Substitutions in a minibinder against an EfeO-type cupredoxin-like protein

The starting design is a 74-residue helical minibinder that rests its second and third helices against the strands and adjoining loops of an EfeO-type cupredoxin-like domain-containing protein from Thalassospira. All structures and binding effects here are computed rather than measured, and they may be mistaken.

Target sequence: MTKFLAVISVLLASAVFSTASHAADTKTIDLVIKDHKFTPAEITIPADTPVILQVKNADAAVEEFDSHDLRREKIIAPGMTAKIKLGPLSAGDYSFMGEFHASTAKGVVHVE

Starting design: SNMTPEEIVARVEKLMRELKALIAAGDPDKEESFRALLIALQKLRAKAKDPGAPITDEDIKMVLFGERYVARNQ

This is the structural model for those sequences.
């Protein structure tokens, strides 16, 4: 009776560690739109790995995160933050822009 | 840019009704963008009703963008 209870306790502890490791796997990268520009304008993410972009619009004008290469389109109201899921992606360069201010709001995701 | 404040109000109110219908249709991938556009249009409507607030080229661009965006999503 007591020997079987000790074995069960060890297995439960192993499962807890496994779930904790899983929760730490998704990377979040912050972008800011200010003065009609993305900061940073260039980011690097690992290939075949999901990433979340958190894009804060710090301008008073509405903006749209827009990327044909990433197949993402998200309108971001003034003062708001949008979460944009990326990947898993193959290695390469993926451009994005702010459609409302495309001449200044430009960026690239480097996937390596 | 020859759009009057009264024309902006009318076109924005139409867009707001169309966006509310799109939100009610319940596309989970687009709902956040529909609501963000709705908020921006509410602000533009308030600005267009303020006689002390000049209408800018950015305001007209917002109306035209909103019309293109809504048409694409119907």
């Amino acid at each position: 009776m007591t020997k079987f209870l000790a074995v069960i306790s060890v297995l439960l502890a192993s499962a807890v560690f496994s779930t904790a490791s899983h929760a730490a796997d998704t990377k979040t990268i912050d972008l800011v739109i200010k003065d009609h520009k993305f900061t940073p304008a260039e980011i690097t993410i690992p290939a075949d790995t999901p990433v979340i972009l958190q894009v804060k619009n710090a301008d008073a004008a509405v903006e749209e995160f827009d990327s044909h290469d990433l197949r993402r389109e998200k309108i971001i109201a003034p003062g708001m933050t949008a979460k944009i899921k990326l990947g898993p992606l193959s290695a390469g360069d993926y451009s994005f822009m702010g459609e409302f201010h495309a001449s200044t709001a430009k960026g690239v995701v480097h996937v390596e | 840019s020859n759009m009057t404040p009264e024309e902006i109000v009318a076109r924005v109110e139409k867009l707001m009704r169309e966006l509310k219908a799109l939100i009610a249709a319940g596309d989970p991938d687009k709902e956040e963008s529909f609501r963000a556009l709705l908020i921006a249009l509410q602000k533009l409507r308030a600005k267009a009703k303020d006689p002390g607030a000049p209408i800018t080229d950015e305001d007209i661009k917002m109306v035209l963008f909103g019309e293109r965006y809504v048409a694409r999503n119907q």

On binder helix 2, Ser33, Ala36 and Leu37 gather around target Ile75, and Ser33 also hydrogen-bonds to its backbone. Glu32 forms a salt bridge with target Lys74, and Ala40 meets target Val62.

On helix 3, Phe65 lies against target Glu64, Ile75, Glu99 and Phe100. Lys61 leans on target Phe100 and hydrogen-bonds to its backbone, Met62 touches target Val62 and Phe100, and Tyr69 touches target Ile75. At either end of this stretch, Glu58 hydrogen-bonds to target His101 and Arg72 pairs with target Glu73. Each step changes the binder and is compared with the best design so far, called the reference.

Step 1 is p.Glu58Leu, which gives a far better predicted binder. The hydrogen bond to target His101 goes, and the leucine only grazes target Phe100 and His101. Elsewhere, binder Ala36 reaches target Ala77 and binder Tyr69 reaches target Glu73, while Lys61 loses its packing against target Phe100. Such light contact hardly explains the size of the gain, so the benefit may come from removing a carboxylate that is costly to shield from water beside a nonpolar patch. Leu58 is carried forward.

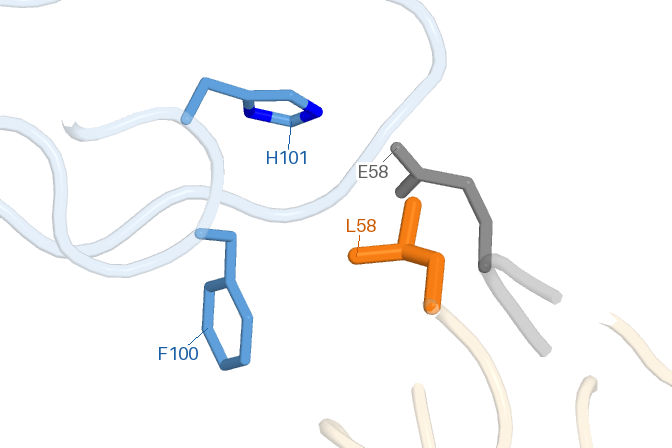
The p.Glu58Leu substitution near target Phe100 and His101, with the old side chain gray, the new one orange and target residues blue. The close-ups each come from a single predicted structure, whose polar contacts are dashed; the text goes by what most predictions agree on, which may be fewer bonds.

Step 2, p.Lys43Asn, is predicted to be neutral. Neither side chain keeps a lasting contact with the target from this helix 2 position, which is consistent with its charge mattering little. The reference keeps Lys43.

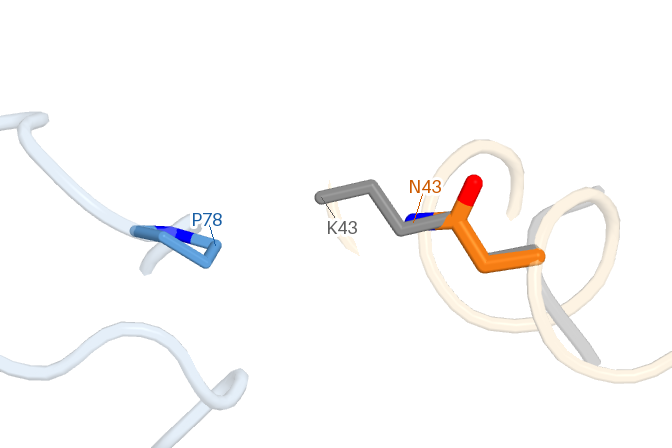
The p.Lys43Asn substitution, with target Pro78.

Step 3 combines p.Glu32Asp and p.Met62Leu and is predicted to stabilize the complex. The shorter acid at position 32 retains both the packing and the salt bridge with target Lys74, and Leu62 sits against target Phe100 as the methionine does. Binder Ala36 adds a contact with target Ile76. Less flexible side chains may hold the same interactions while giving up less freedom, but neither substitution can be credited separately. Both join Leu58 in the reference.

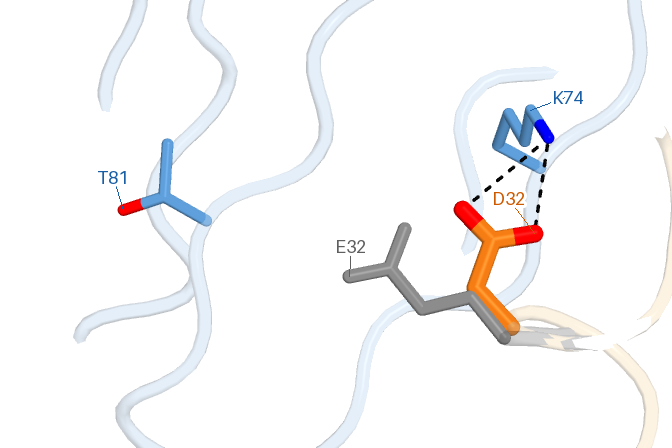
The p.Glu32Asp substitution, with target Lys74 and Thr81.

Step 4 pairs p.Phe65Met with p.Arg72Lys and is expected to hurt badly. Met65 still meets target Glu99 and Phe100 but loses target Glu64 and Ile75, while Lys72 preserves the salt bridge with target Glu73. The contacts suggest that a broad ring at position 65 spans the strands and the loop in a way a slender chain cannot, although the lysine may share the blame. Neither is kept.

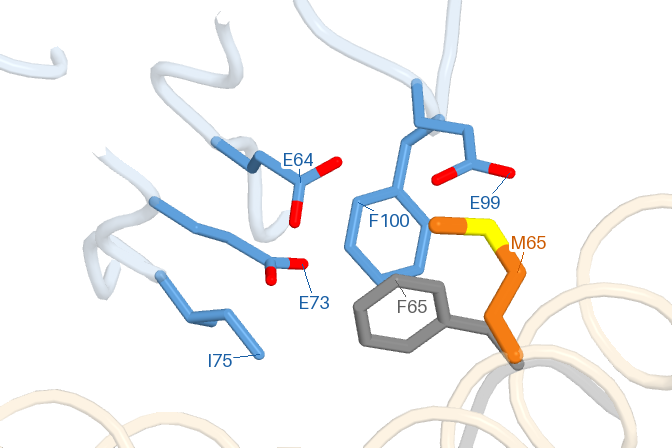
The p.Phe65Met substitution among target Glu64, Glu73, Ile75, Glu99 and Phe100.

In step 5, p.Lys30Asp and p.Phe65His together give a poorer predicted binder. Loop position 30 has no persistent target contact with either charge. His65 hydrogen-bonds to target Glu64 and stays against Glu99 and Phe100, but lets go of target Ile75. Binder Lys61 gains a hydrogen bond to the backbone of target Glu99, while the salt bridge that binder Arg68 makes with that glutamate in the reference disappears. The new polar contacts apparently do not repay these losses, though the two substitutions are not tested apart. The reference stands.

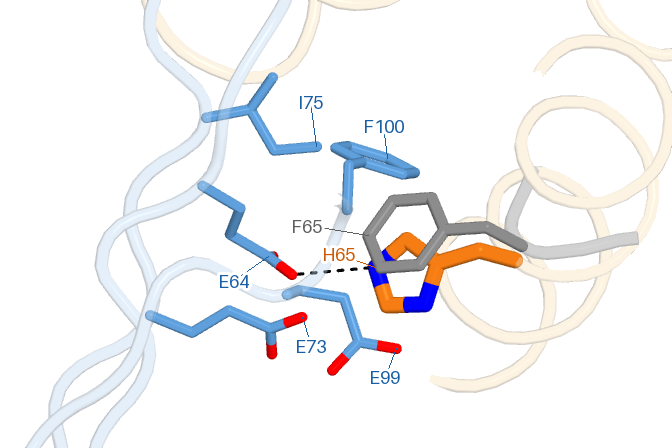
The p.Phe65His substitution among target Glu64, Glu73, Ile75, Glu99 and Phe100.

Step 6 introduces p.Lys61Met and p.Arg68Phe, and the pair is predicted to be strongly deleterious. Met61 still lies against target Phe100, but Phe68 gives up the salt bridge with target Glu99 and finds no stable partner in exchange. Helix 3 thus loses two positive charges opposite an acidic part of the target. That is a plausible cause, with the share of each substitution unknown. Both are set aside.

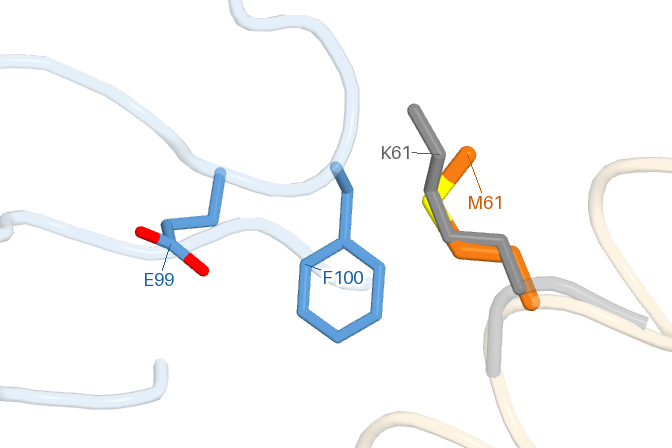
The p.Lys61Met substitution beside target Glu99 and Phe100.

Step 7, p.Phe65Glu, is far inferior by the score. The glutamate keeps touching target Glu99 and Phe100, loses target Glu64 and Ile75, and puts its negative charge close to that of Glu99. Binder Ala36 also parts from target Ile76. This single substitution shows that position 65 matters to the prediction in its own right. Methionine, histidine and glutamate all lose the Ile75 contact, and here repulsion probably adds to the cost. Phe65 stays.

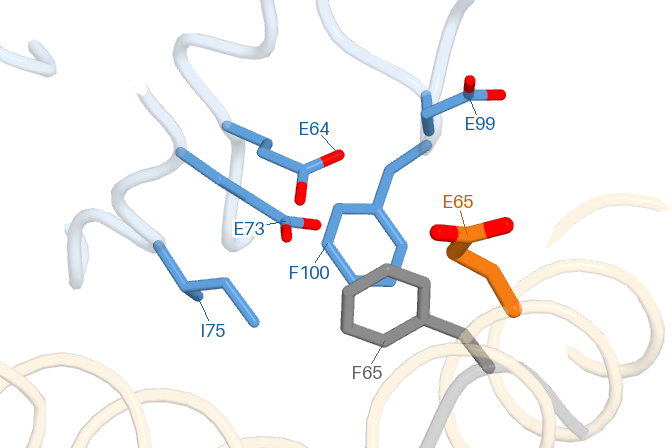
The p.Phe65Glu substitution among target Glu64, Glu73, Ile75, Glu99 and Phe100.

Step 8 is p.Ser33Tyr, predicted to destabilize the complex severely. In the reference, the serine fits against target Ile75 and hydrogen-bonds to its backbone. The variant cannot be placed reliably on the target, so there are no new contacts to interpret. A likely reading is that helix 2 runs too close to the strand for a ring, and that the tyrosine hydroxyl lies too far out to replace that of serine. Ser33 is retained.

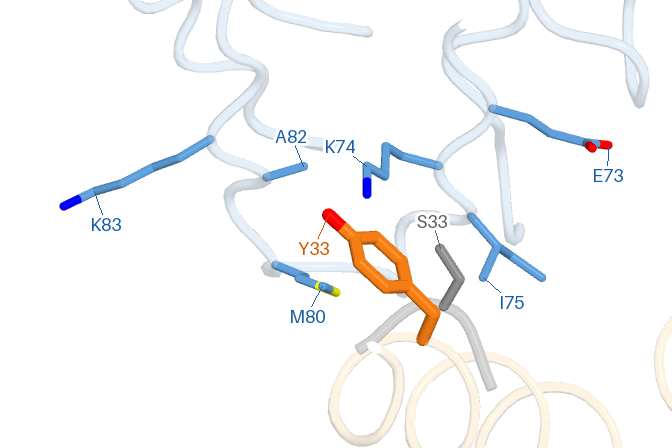
The p.Ser33Tyr substitution, with target Glu73, Lys74, Ile75, Met80, Ala82 and Lys83.

Step 9, p.Asp27Asn, is expected to make little difference. This binder loop residue does not consistently engage the target as either acid or amide, so removing its charge breaks no interface contact. The reference is unchanged.

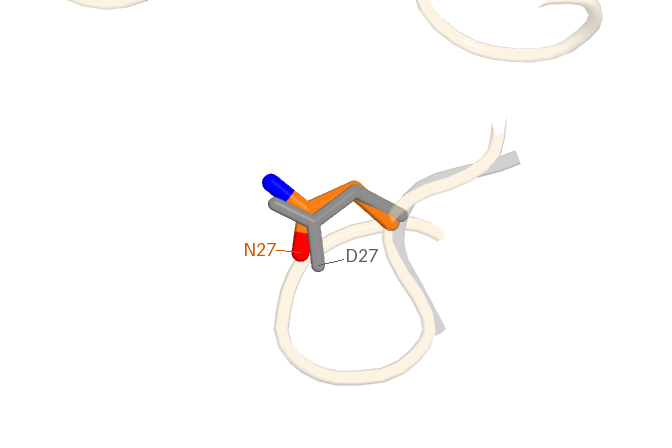
The p.Asp27Asn substitution, with no target residue near enough to draw.

With p.Leu58Tyr, step 10 is inferior by the score. Leu58 rests on target Phe100 in the current reference, whereas the tyrosine lies against target Ala61 and hydrogen-bonds to the backbone of target Val62. Binder Arg72 gains a salt bridge with target Glu99, and Ala36 loses target Ile76. Satisfying the hydroxyl may draw the side chain away from Phe100, at a cost the added polar contacts do not cover. Leu58 remains in the reference.

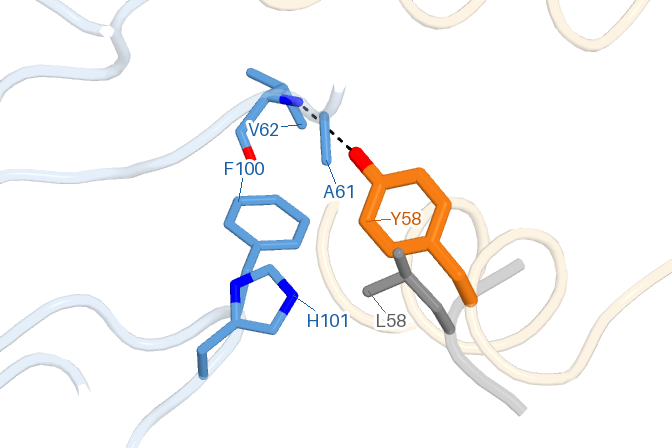
The p.Leu58Tyr substitution near target Ala61, Val62, Phe100 and His101.

Step 11, p.Gln42Glu, leaves predicted binding about the same. Although it belongs to helix 2, position 42 holds no regular contact with the target before or after, and the added charge seems to be tolerated. It is not carried forward.

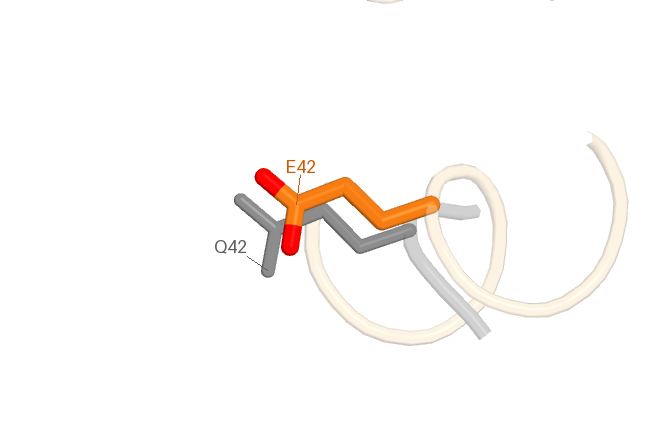
The p.Gln42Glu substitution, with no target residue within drawing distance.

Step 12 is p.Ala53Val, which yields a much poorer predicted binder. Ala53 sits in a binder loop without any sustained target contact, and the variant has no dependable modelled placement. The contacts do not explain this result. One possibility is that the branched valine disturbs the loop and with it the alignment of helices 2 and 3. Ala53 stays.

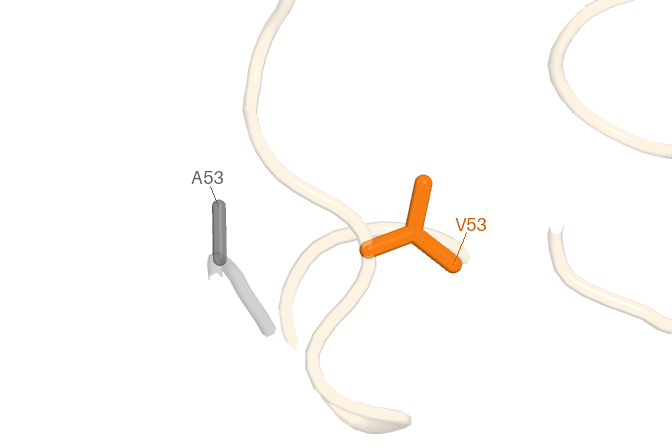
The p.Ala53Val variant laid onto the earlier design's pose, with no target residue close enough to draw.

In step 13, p.Ser33Leu is expected to hurt greatly. Leucine cannot make the side-chain hydrogen bond that serine offers the backbone of target Ile75, and the arrangement of the complex again becomes uncertain. An aromatic and an aliphatic replacement now fare alike, suggesting that the site needs small size, a closely held hydroxyl or both, despite its nonpolar neighbour. The reference keeps its serine.

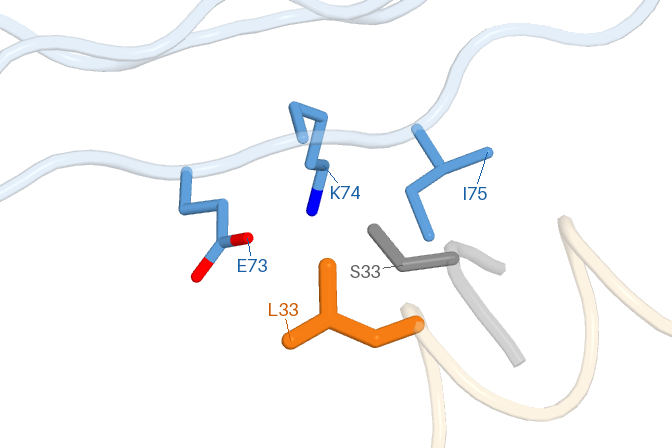
The p.Ser33Leu substitution beside target Glu73, Lys74 and Ile75.

Step 14 combines p.Asp32Asn and p.Lys43Glu and is predicted to be neutral. Asn32 loses the packing and salt bridge with target Lys74 and merely brushes target Ile75. Glu43 loses the faint contact that the lysine makes with target Ala60 in this reference. The Lys74 bridge may contribute little, as is common for ion pairs exposed to water, or the two substitutions may offset each other. Neither is adopted.

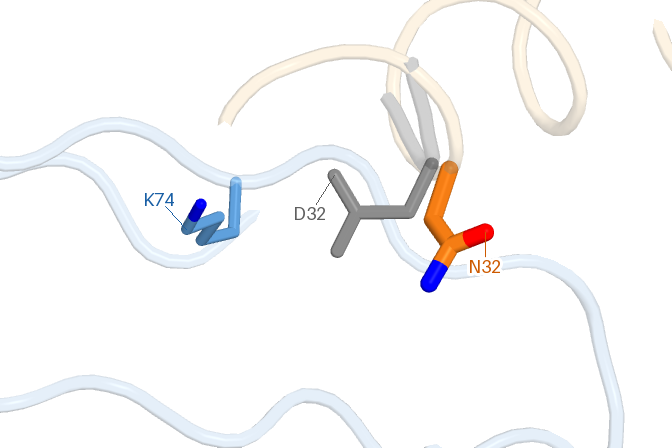
The p.Asp32Asn substitution beside target Lys74.

Step 15, p.Lys61Ala, is predicted to destabilize the complex sharply. The lysine lies along target Phe100, while alanine falls short of any lasting contact. Lysine offers both a hydrocarbon stem for packing and a positive charge, which may suit the nearby target Glu99, and alanine removes the two at once. The methionine of step 6 keeps the packing, but its accompanying substitution leaves the role of the charge unresolved. Lys61 is retained.

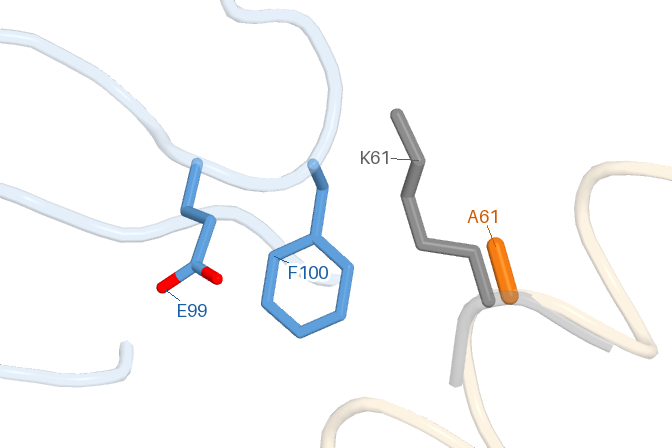
The p.Lys61Ala substitution beside target Glu99 and Phe100.

Step 16, p.Leu58Phe, is predicted to be beneficial. Where leucine meets only target Phe100, the phenylalanine lies against target Ala61, Val62, Phe100 and His101, linking two loops. It reaches Ala61 as tyrosine does, but without leaving Phe100. The series at position 58 suggests a preference for a broad, wholly nonpolar side chain, since both glutamate and tyrosine rank below leucine. Phe58 enters the reference.

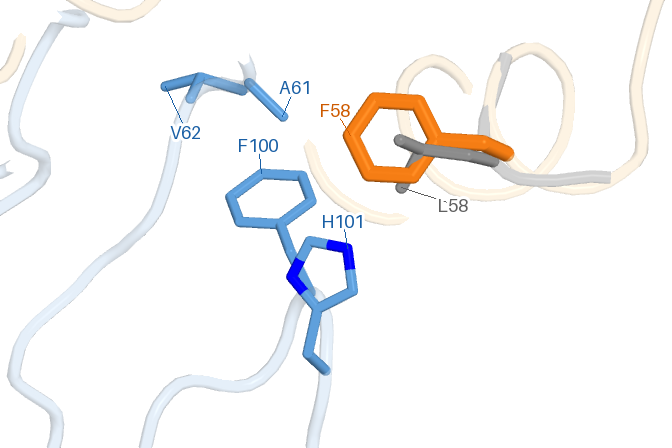
The p.Leu58Phe substitution near target Ala61, Val62, Phe100 and His101.

The best design overall carries p.Glu32Asp, p.Glu58Phe and p.Met62Leu. It is a far better predicted binder than the start, and its interface is modelled with confidence.

Final design: SNMTPEEIVARVEKLMRELKALIAAGDPDKEDSFRALLIALQKLRAKAKDPGAPITDFDIKLVLFGERYVARNQ

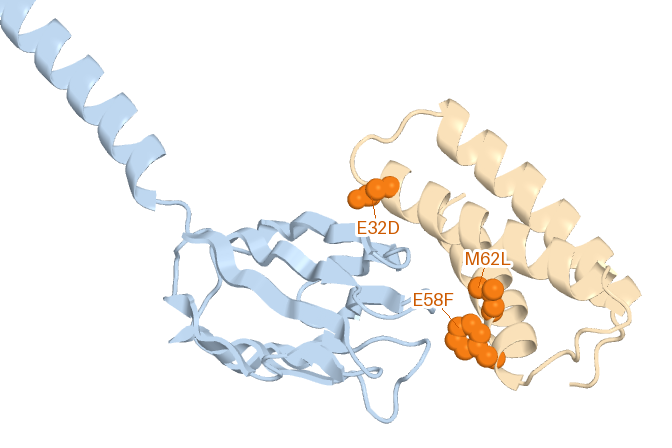
The whole final complex, with the target pale blue, the binder pale orange and the side chains that differ from the start as orange spheres.

Against this target, the predictions favor a binder that covers the nonpolar surface of target Val62, Ile75 and Phe100. On helix 3, that means phenylalanine at position 65 to span target Ile75 and Phe100, phenylalanine at 58 to join the two loops, and the long side chain of Lys61 against target Phe100, where it also bonds to the backbone. Leu62 and Tyr69 complete that face. On helix 2, the predictions favor a small hydrogen-bonding serine at 33 against the backbone of target Ile75, with Ala36, Leu37 and Ala40 supplying nonpolar contact alongside.

Around this core, the favored design matches charges: binder Arg68 with target Glu99, Arg72 with target Glu73, and Asp32 with target Lys74, though that last pair appears dispensable. Binder positions 27, 42 and 43 tolerate the polar substitutions tried. The predictions argue against bulk at 33, an acid or tyrosine at 58, an acid at 65 or any replacement there that lets go of target Ile75, shortening Lys61 to alanine, removing the positive charges at 61 and 68 together, and valine at loop position 53.